# Side-chain changes in a minibinder against SarZ

The target is SarZ, a helix-turn-helix transcriptional regulator from Bacillaceae. Its binding site spans helices, strands and a loop, mixing hydrophobic and charged side chains.

Target sequence: MEDQHLNYHSYLNLLRGALKVVEEDWQSAANDLGITQAEQHILWILFMEKKATMSKIAELGLWDLSTVMQIIKRLKSKQLVKTEKNENDLRVSYVTLTEKGAEIRKASSEKDHRFLQFIEHYGRSNQEFLEDFHSFLQTANSRFHGENFVRWVEKTSDFSKQ

Starting binder, 90 residues: SELERVRREVERLLEYFAANPDADDDVFDVFIFEILPLLPDDELDAVLDGLAADPVMGRRLRAFLARLDARPRPAYEDIRRRVRAALERA

Predicted starting complex, target first:
């Protein structure tokens, strides 16, 4: 009974180690571009959505709205995003990429991602495992972050279109 | 609970506006139109009262009301009445 508990502890440490590689690569890309990792993430959300309200950005990025507002303020001061108010309805305001923001987002896409390269190589001989692992991650993310987040990830990560 | 999450978010946004007096109207409008109405009515009104009583935020709230009055819409009526009442009580 207690023995399974010890195995789960090693899984958490191994997951932390793998996530560290992912975070390092995203951080390195952001550093090269003169932005923070959170700023980089918002540029990607806006690229995928074309435009979004701050509430939508918070939902998709798994942030509090107050955090998104602070990041958007910094991105606006860097001229990487802009806001567009609906002149007929003050309740609606959208965030979009500027030309400079789109260029930074594109440069971010050209950075190396070691963990992605590892997954691609590993998957050549382990496709069934990667499918099961993807399903596991969907289940966990749905439980902790909700179905809307997972559905968005599926929509933007459709493997049949890559 | 979901209501506790909303209360914490409102507190963070109040701190944000206190630290960012030059925040864009877009950000302020999101707070008033999208976030505050998630509170129970008495708490919503209490937050508006606090804003109205503050010298800086009270001016901002009056400017917000003026913008609503310049282009009236039925959808603004509830929040407009509450904002006006808070400013009159201040």
């Amino acid at each position: 009974m207690e023995d399974q508990h010890l195995n789960y502890h090693s899984y958490l440490n191994l997951l932390r180690g793998a996530l560290k590689v992912v975070e390092e690569d995203w951080q390195s890309a952001a550093n090269d571009l003169g932005i923070t990792q959170a700023e980089q993430h918002i540029l990607w959300i806006l690229f995928m959505e074309k435009k979004a309200t701050m509430s939508k950005i918070a939902e998709l990025g798994l942030w509090d709205l107050s955090t998104v507002m602070q990041i958007i303020k910094r991105l606006k001061s860097k001229q990487l995003v802009k806001t567009e108010k609906n002149e007929n309805d003050l309740r609606v305001s959208y965030v979009t990429l500027t030309e400079k923001g789109a260029e930074i987002r594109k440069a971010s896409s050209e950075k190396d991602h070691r963990f992605l390269q590892f997954i691609e190589h590993y998957g050549r001989s382990n496709q069934e495992f990667l499918e099961d692992f993807h399903s596991f991650l969907q289940t966990a993310n749905s439980r902790f972050h909700g179905e809307n987040f997972v559905r968005w990830v599926e929509k933007t990560s459709d493997f049949s279109k890559q | 609970s979901e209501l506790e999450r909303v209360r914490r978010e409102v507190e963070r946004l109040l701190e944000y506006f206190a630290a960012n007096p030059d925040a864009d109207d877009d950000v302020f409008d999101v707070f008033i139109f999208e976030i505050l109405p998630l509170l129970p009515d008495d708490e919503l009104d209490a937050v508006l009262d606090g804003l109205a009583a503050d010298p800086v935020m009270g001016r901002r709230l009056r400017a917000f009301l003026a913008r609503l009055d310049a282009r009236p819409r039925p959808a603004y009526e509830d929040i407009r009445r509450r904002v006006r009442a808070a400013l009159e009580r201040a």

All structures and binding outcomes here are computational estimates, and none has been measured. Each trial alters the current lead, initially the starting binder, and is compared with it. Residues belong to the binder unless assigned to the target.

## 1. Tyr76

The first trial puts methionine in place of Tyr76, which lies against target Leu90 and Arg91 and hydrogen-bonds to the Leu90 backbone. The predicted effect is strongly negative. No reliable binding pose emerges, suggesting that a flexible chain cannot replace the ring and its hydroxyl.

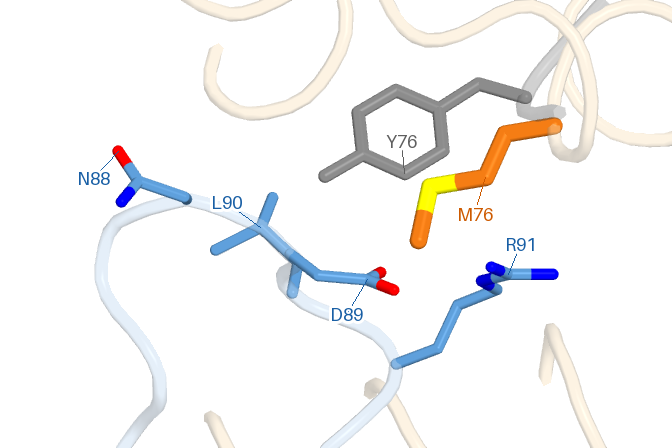
Methionine (orange) in place of Tyr76 (gray), overlaid on the earlier pose near target Leu90 and Arg91 (blue). Only one of the repeated predictions is pictured each time, with dashes for its possible hydrogen bonds; a bond that most other predictions lack is treated as absent in the text.

## 2. Phe33, Arg67 and Arg73

This variant has tyrosine in place of Phe33, valine in place of Arg67 and glutamine in place of Arg73. Phe33 rests on target Leu90 and Arg91, Arg67 sits near target Lys85, and Arg73 contacts target Asn88 and Asp89. Computed binding goes down. The pose is uncertain, so no single change can be blamed.

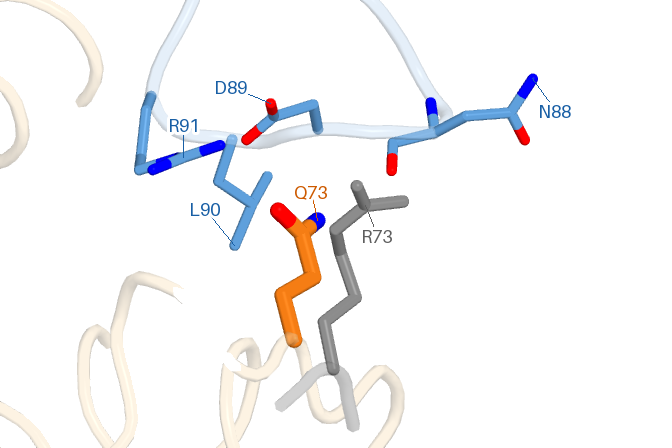
Glutamine in place of Arg73, overlaid on the earlier pose near target Asn88 and Asp89.

## 3. Glu9 and Arg71

Glycine goes in place of Glu9, which hydrogen-bonds to the backbone of target Leu65 and Ser66, and asparagine in place of Arg71, which bonds to the target's Glu87 backbone. The pair is predicted to impair binding. No dependable pose results, perhaps because neither shorter residue reaches those partners.

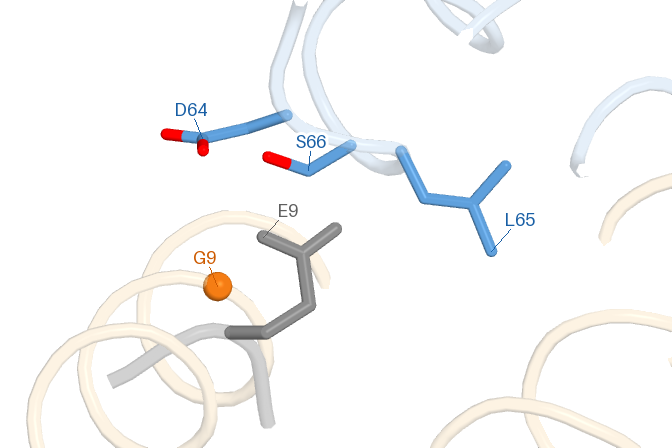
Glycine in place of Glu9, near target Asp64, Leu65 and Ser66.

## 4. Val27 and Leu68

Here tryptophan stands in place of Val27, which nestles against target Met54 and Met69, and arginine in place of Leu68, which grazes target Leu90. The variant comes out far behind in the prediction. Its placement is unresolved; crowding at the methionines or a charge in a hydrophobic position could be responsible.

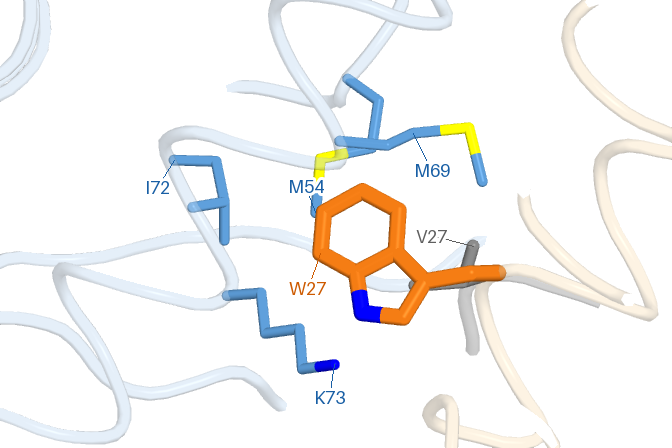
Tryptophan in place of Val27, near target Met54 and Met69.

## 5. Arg12 and Ala75

The changes are glutamate in place of Arg12, which forms a salt bridge with target Asp64, and glycine in place of Ala75, which brushes target Arg91. Together they are predicted to be harmful. Glu12 only skims target Ser66, while Gly75 still brushes Arg91. An acid near Asp64 may be repelled, or glycine may loosen helix 5.

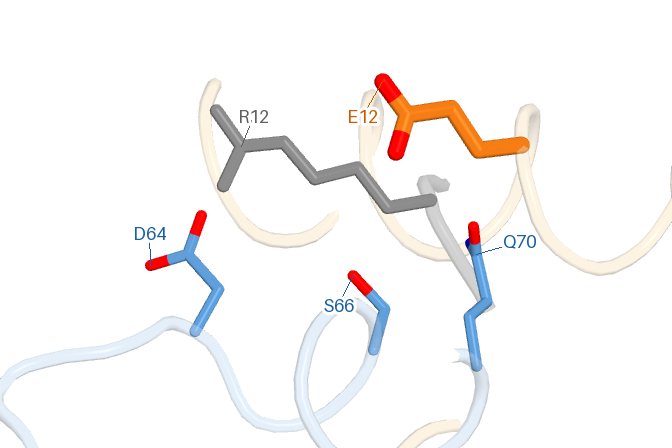
Glutamate in place of Arg12, near target Asp64 and Ser66.

## 6. Glu9 and Glu34

This trial puts methionine in place of Glu9, beside target Asp64 to Ser66, and arginine in place of Glu34, which hydrogen-bonds to target Ser55. The predicted effect is negative. Arg34 keeps that bond, but Met9 now meets target Ser66 and Gln70, and Arg12, Leu13 and Tyr16 lose contacts. Helix 1 appears to shift, possibly for want of Glu9's backbone bonds.

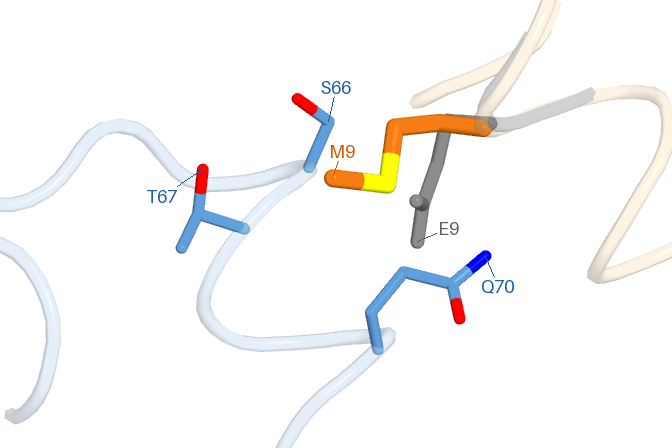
Methionine in place of Glu9 near target Ser66 and Gln70, with the old binder overlaid on the new pose.

## 7. Asp24, Phe33 and Arg71

Arginine goes in place of Asp24, isoleucine in place of Phe33 and lysine in place of Arg71. The originals contact target Lys76, Leu90 and Arg91, and Glu87, respectively. Computed binding drops sharply. With no credible pose, plausible causes include turning the Lys76 salt bridge into repulsion and losing the aromatic ring.

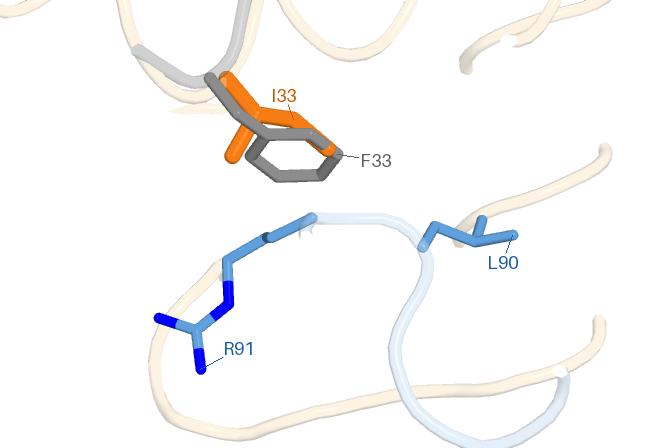
Isoleucine in place of Phe33, overlaid on the earlier pose near target Leu90 and Arg91.

## 8. Val27 and Val83

The variant carries aspartate in place of Val27, against target Met54 and Met69, and alanine in place of Val83, which has no persistent target contact. It is predicted to improve binding and becomes the current lead. Asp27 retains both methionine contacts, and Ala83 stays off the interface. Asp26 gains contact with target Lys85 but loses its bond to target Thr83. These contacts do not explain the gain.

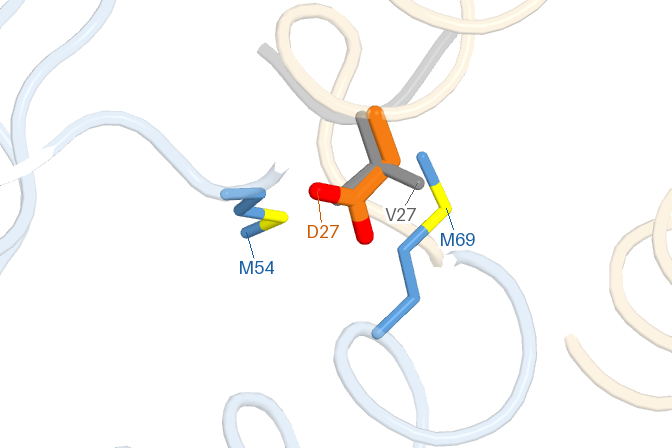
Aspartate in place of Val27, against target Met54 and Met69.

## 9. Arg12

The sole change is glycine in place of Arg12, the salt-bridge partner of target Asp64. Computed binding goes up, and Gly12 is carried forward. It hardly touches the target, but Asp26 regains its bond to target Thr83 and Arg71 settles against target Glu87, while Glu9 and Asn20 lose hydrogen bonds. The bridge is evidently dispensable; removing a long side chain may let the binder seat differently.

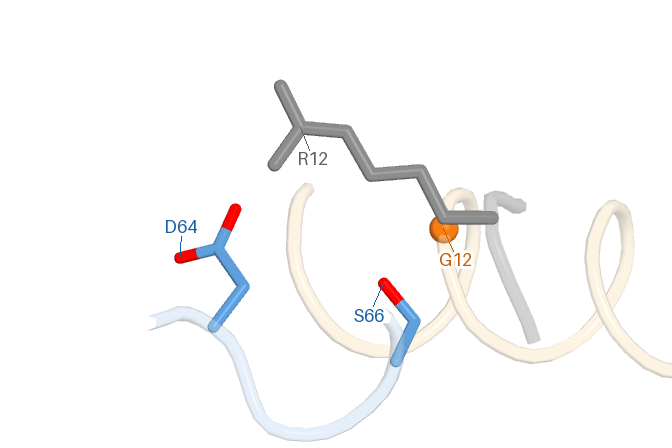
Glycine in place of Arg12, near target Asp64 and Ser66.

## 10. Glu9, Arg73 and Ala75

This trial has arginine in place of Glu9, with aspartate in place of both Arg73 and Ala75. Glu9 bonds to the target's Leu65 backbone, Arg73 contacts target Asn88 and Asp89, and Ala75 brushes target Arg91. The changes are predicted to be very harmful. Asp75 forms a salt bridge with Arg91, but Arg9 loses the backbone bond and Asp73 disengages, losses that probably outweigh it.

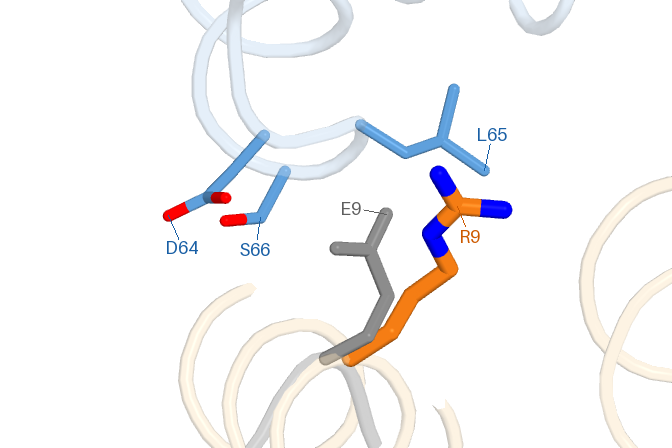
Arginine in place of Glu9, near target Asp64, Leu65 and Ser66.

## 11. Val30 and Tyr76

Isoleucine goes in place of Val30, which rests on target Met69, and arginine in place of Tyr76, which holds target Leu90. The design falls far behind in the prediction and has no reliable pose. Losing the tyrosine may suffice, as in trial 1, so isoleucine's own effect is unknown.

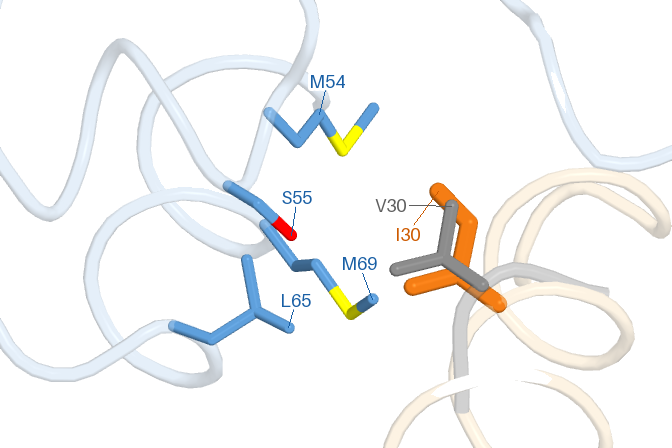
Isoleucine in place of Val30, near target Met54, Leu65 and Met69.

## 12. Asp26, Arg73 and Ala75

The changes are leucine in place of Asp26, lysine in place of Arg73 and tryptophan in place of Ala75. Asp26 makes polar contacts with target Thr83, Lys85 and Ser93, Arg73 meets target Asn88 and Asp89, and Ala75 grazes target Arg91. The predicted effect is positive, and all three join the current lead.

Leu26 lies across the same strand residues, and Lys73 touches Asn88. Trp75 covers Asp89 and Arg91, hydrogen-bonding to the former. Greater surface burial may offset lost polar contacts, including Asp29's bridge to Lys85, though the contributions cannot be separated.

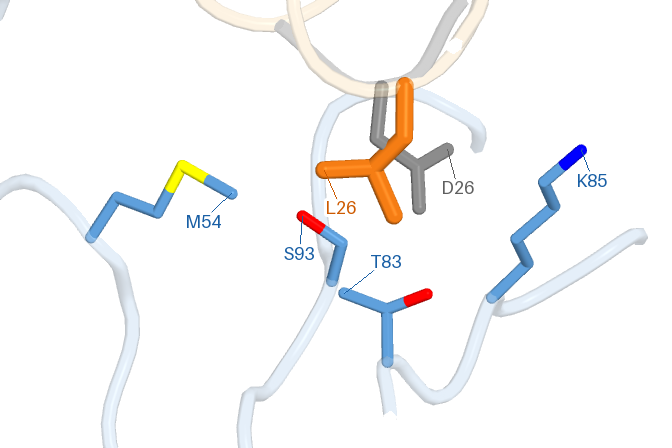
Leucine in place of Asp26, against target Thr83, Lys85 and Ser93.

## 13. Phe31

This variant has tryptophan in place of Phe31, which only brushes target Met69. Computed binding goes down. Trp31 is equally marginal, and Arg67 now approaches the like-charged target Lys85. The larger ring may disturb the binder's own packing.

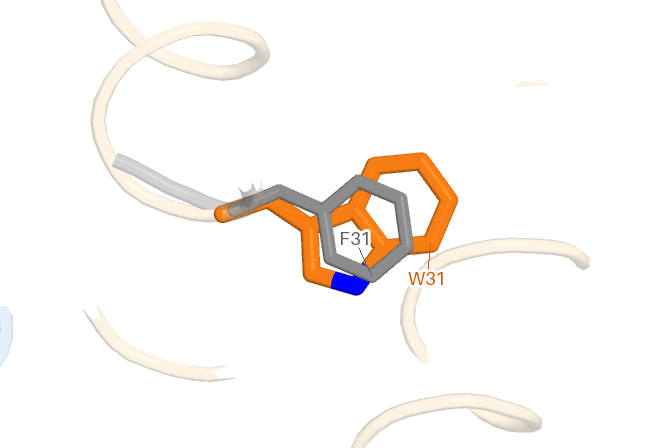
Tryptophan in place of Phe31, with no target residue close enough to draw.

## 14. Glu9, Asp24 and Leu68

Proline goes in place of Glu9, serine in place of Asp24 and phenylalanine in place of Leu68. Glu9 bonds to the target's Leu65 backbone, Asp24 pairs with target Lys76, and Leu68 skims target Leu90. The combination is predicted to impair binding severely. No pose is well defined; proline may distort helix 1, and serine cannot form the salt bridge.

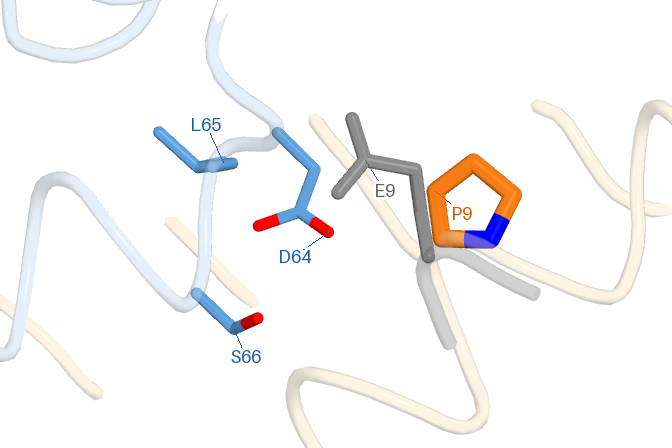
Proline in place of Glu9, overlaid on the earlier pose near target Asp64, Leu65 and Ser66.

## 15. Asp22

The change is tryptophan in place of Asp22, a loop residue salt-bridged to target Lys73. The variant comes out behind in the prediction. Trp22 finds no lasting partner, and although Asn20 hydrogen-bonds to that lysine, this apparently does not replace the charge pair.

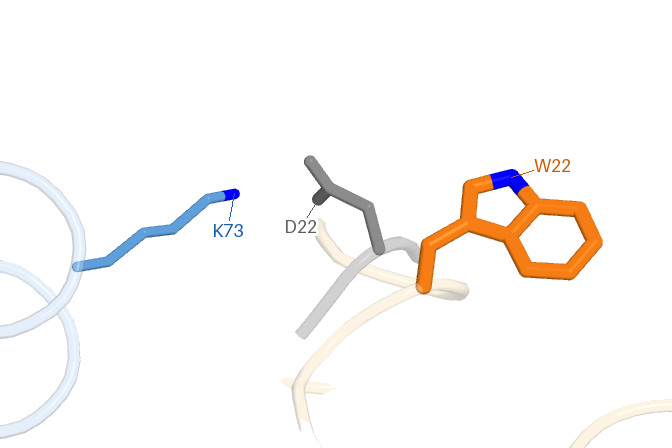
Tryptophan in place of Asp22, near target Lys73.

## 16. Leu26, Asp27 and Lys73

This trial puts aspartate in place of Leu26, valine in place of Asp27 and aspartate in place of Lys73. These residues contact the target's strands, Met69 and Asn88, respectively. The predicted effect is strongly negative, and the pose is unresolved. Asp26 and Val27 coexist in the starting interface, so suspicion falls on Asp73, which target Glu87 and Asp89 may repel.

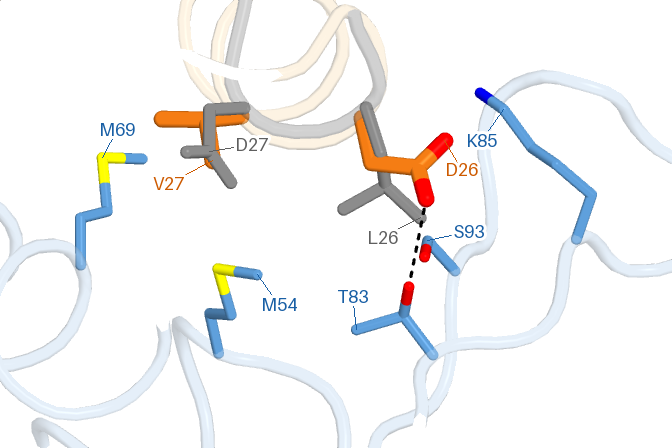
Aspartate in place of Leu26 and valine in place of Asp27, near target Met69, Thr83, Lys85 and Ser93.

## 17. Glu34, Leu68 and Tyr76

Arginine goes in place of Glu34, threonine in place of Leu68 and histidine in place of Tyr76. Glu34 bonds to target Ser55, Leu68 grazes target Leu90, and Tyr76 bonds to that leucine's backbone. Computed binding falls steeply. No trustworthy pose remains, consistent with the other Tyr76 replacements, though any of these changes could contribute.

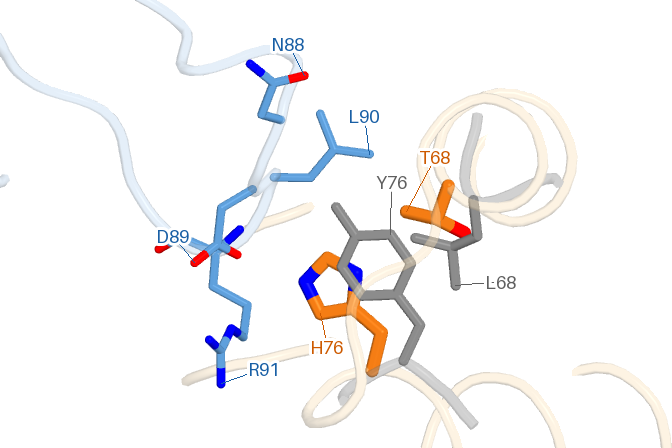
Histidine in place of Tyr76 and threonine in place of Leu68, overlaid on the earlier pose near target Leu90 and Arg91.

## Final design

The best design comes from trial 12 and carries Gly12, Leu26, Asp27, Lys73, Trp75 and Ala83. It finishes far ahead of the start in the prediction, with a confidently modelled interface.

Final sequence: SELERVRREVEGLLEYFAANPDADDLDFDVFIFEILPLLPDDELDAVLDGLAADPVMGRRLRAFLARLDARPKPWYEDIRRRARAALERA

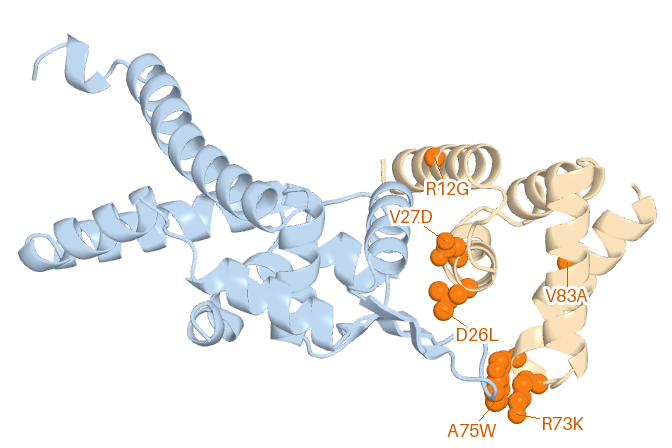
The final complex, with the target pale blue, the binder pale orange and side chains that differ from the start as orange spheres.

## What the predictions favor

At the target loop from Glu87 to Arg91, the predictions favor aromatic cover from Phe33, Trp75 and especially Tyr76, flanked by basic residues at binder positions 71 and 73. Leucine at position 26 suits the target's strands, although Leu26, Lys73 and Trp75 are supported only as a group.

Along the target's helices, Leu13, Tyr16, Val30 and Ile35 provide hydrophobic contact around target Leu65 and Met69, with compact Asp27 alongside. Acids supply the polar anchors: Glu9 to the target's Leu65 backbone, Glu34 to target Ser55, and Asp22 and Asp24 to target Lys73 and Lys76. Position 12 does best as glycine.

On their own, methionine at binder position 76 and tryptophan at 22 or 31 lower computed binding. Combined changes also argue, less directly, against replacing Glu9, Asp24, Phe33, Leu68 or Arg71, and against bulk at position 27 or an acid at position 73.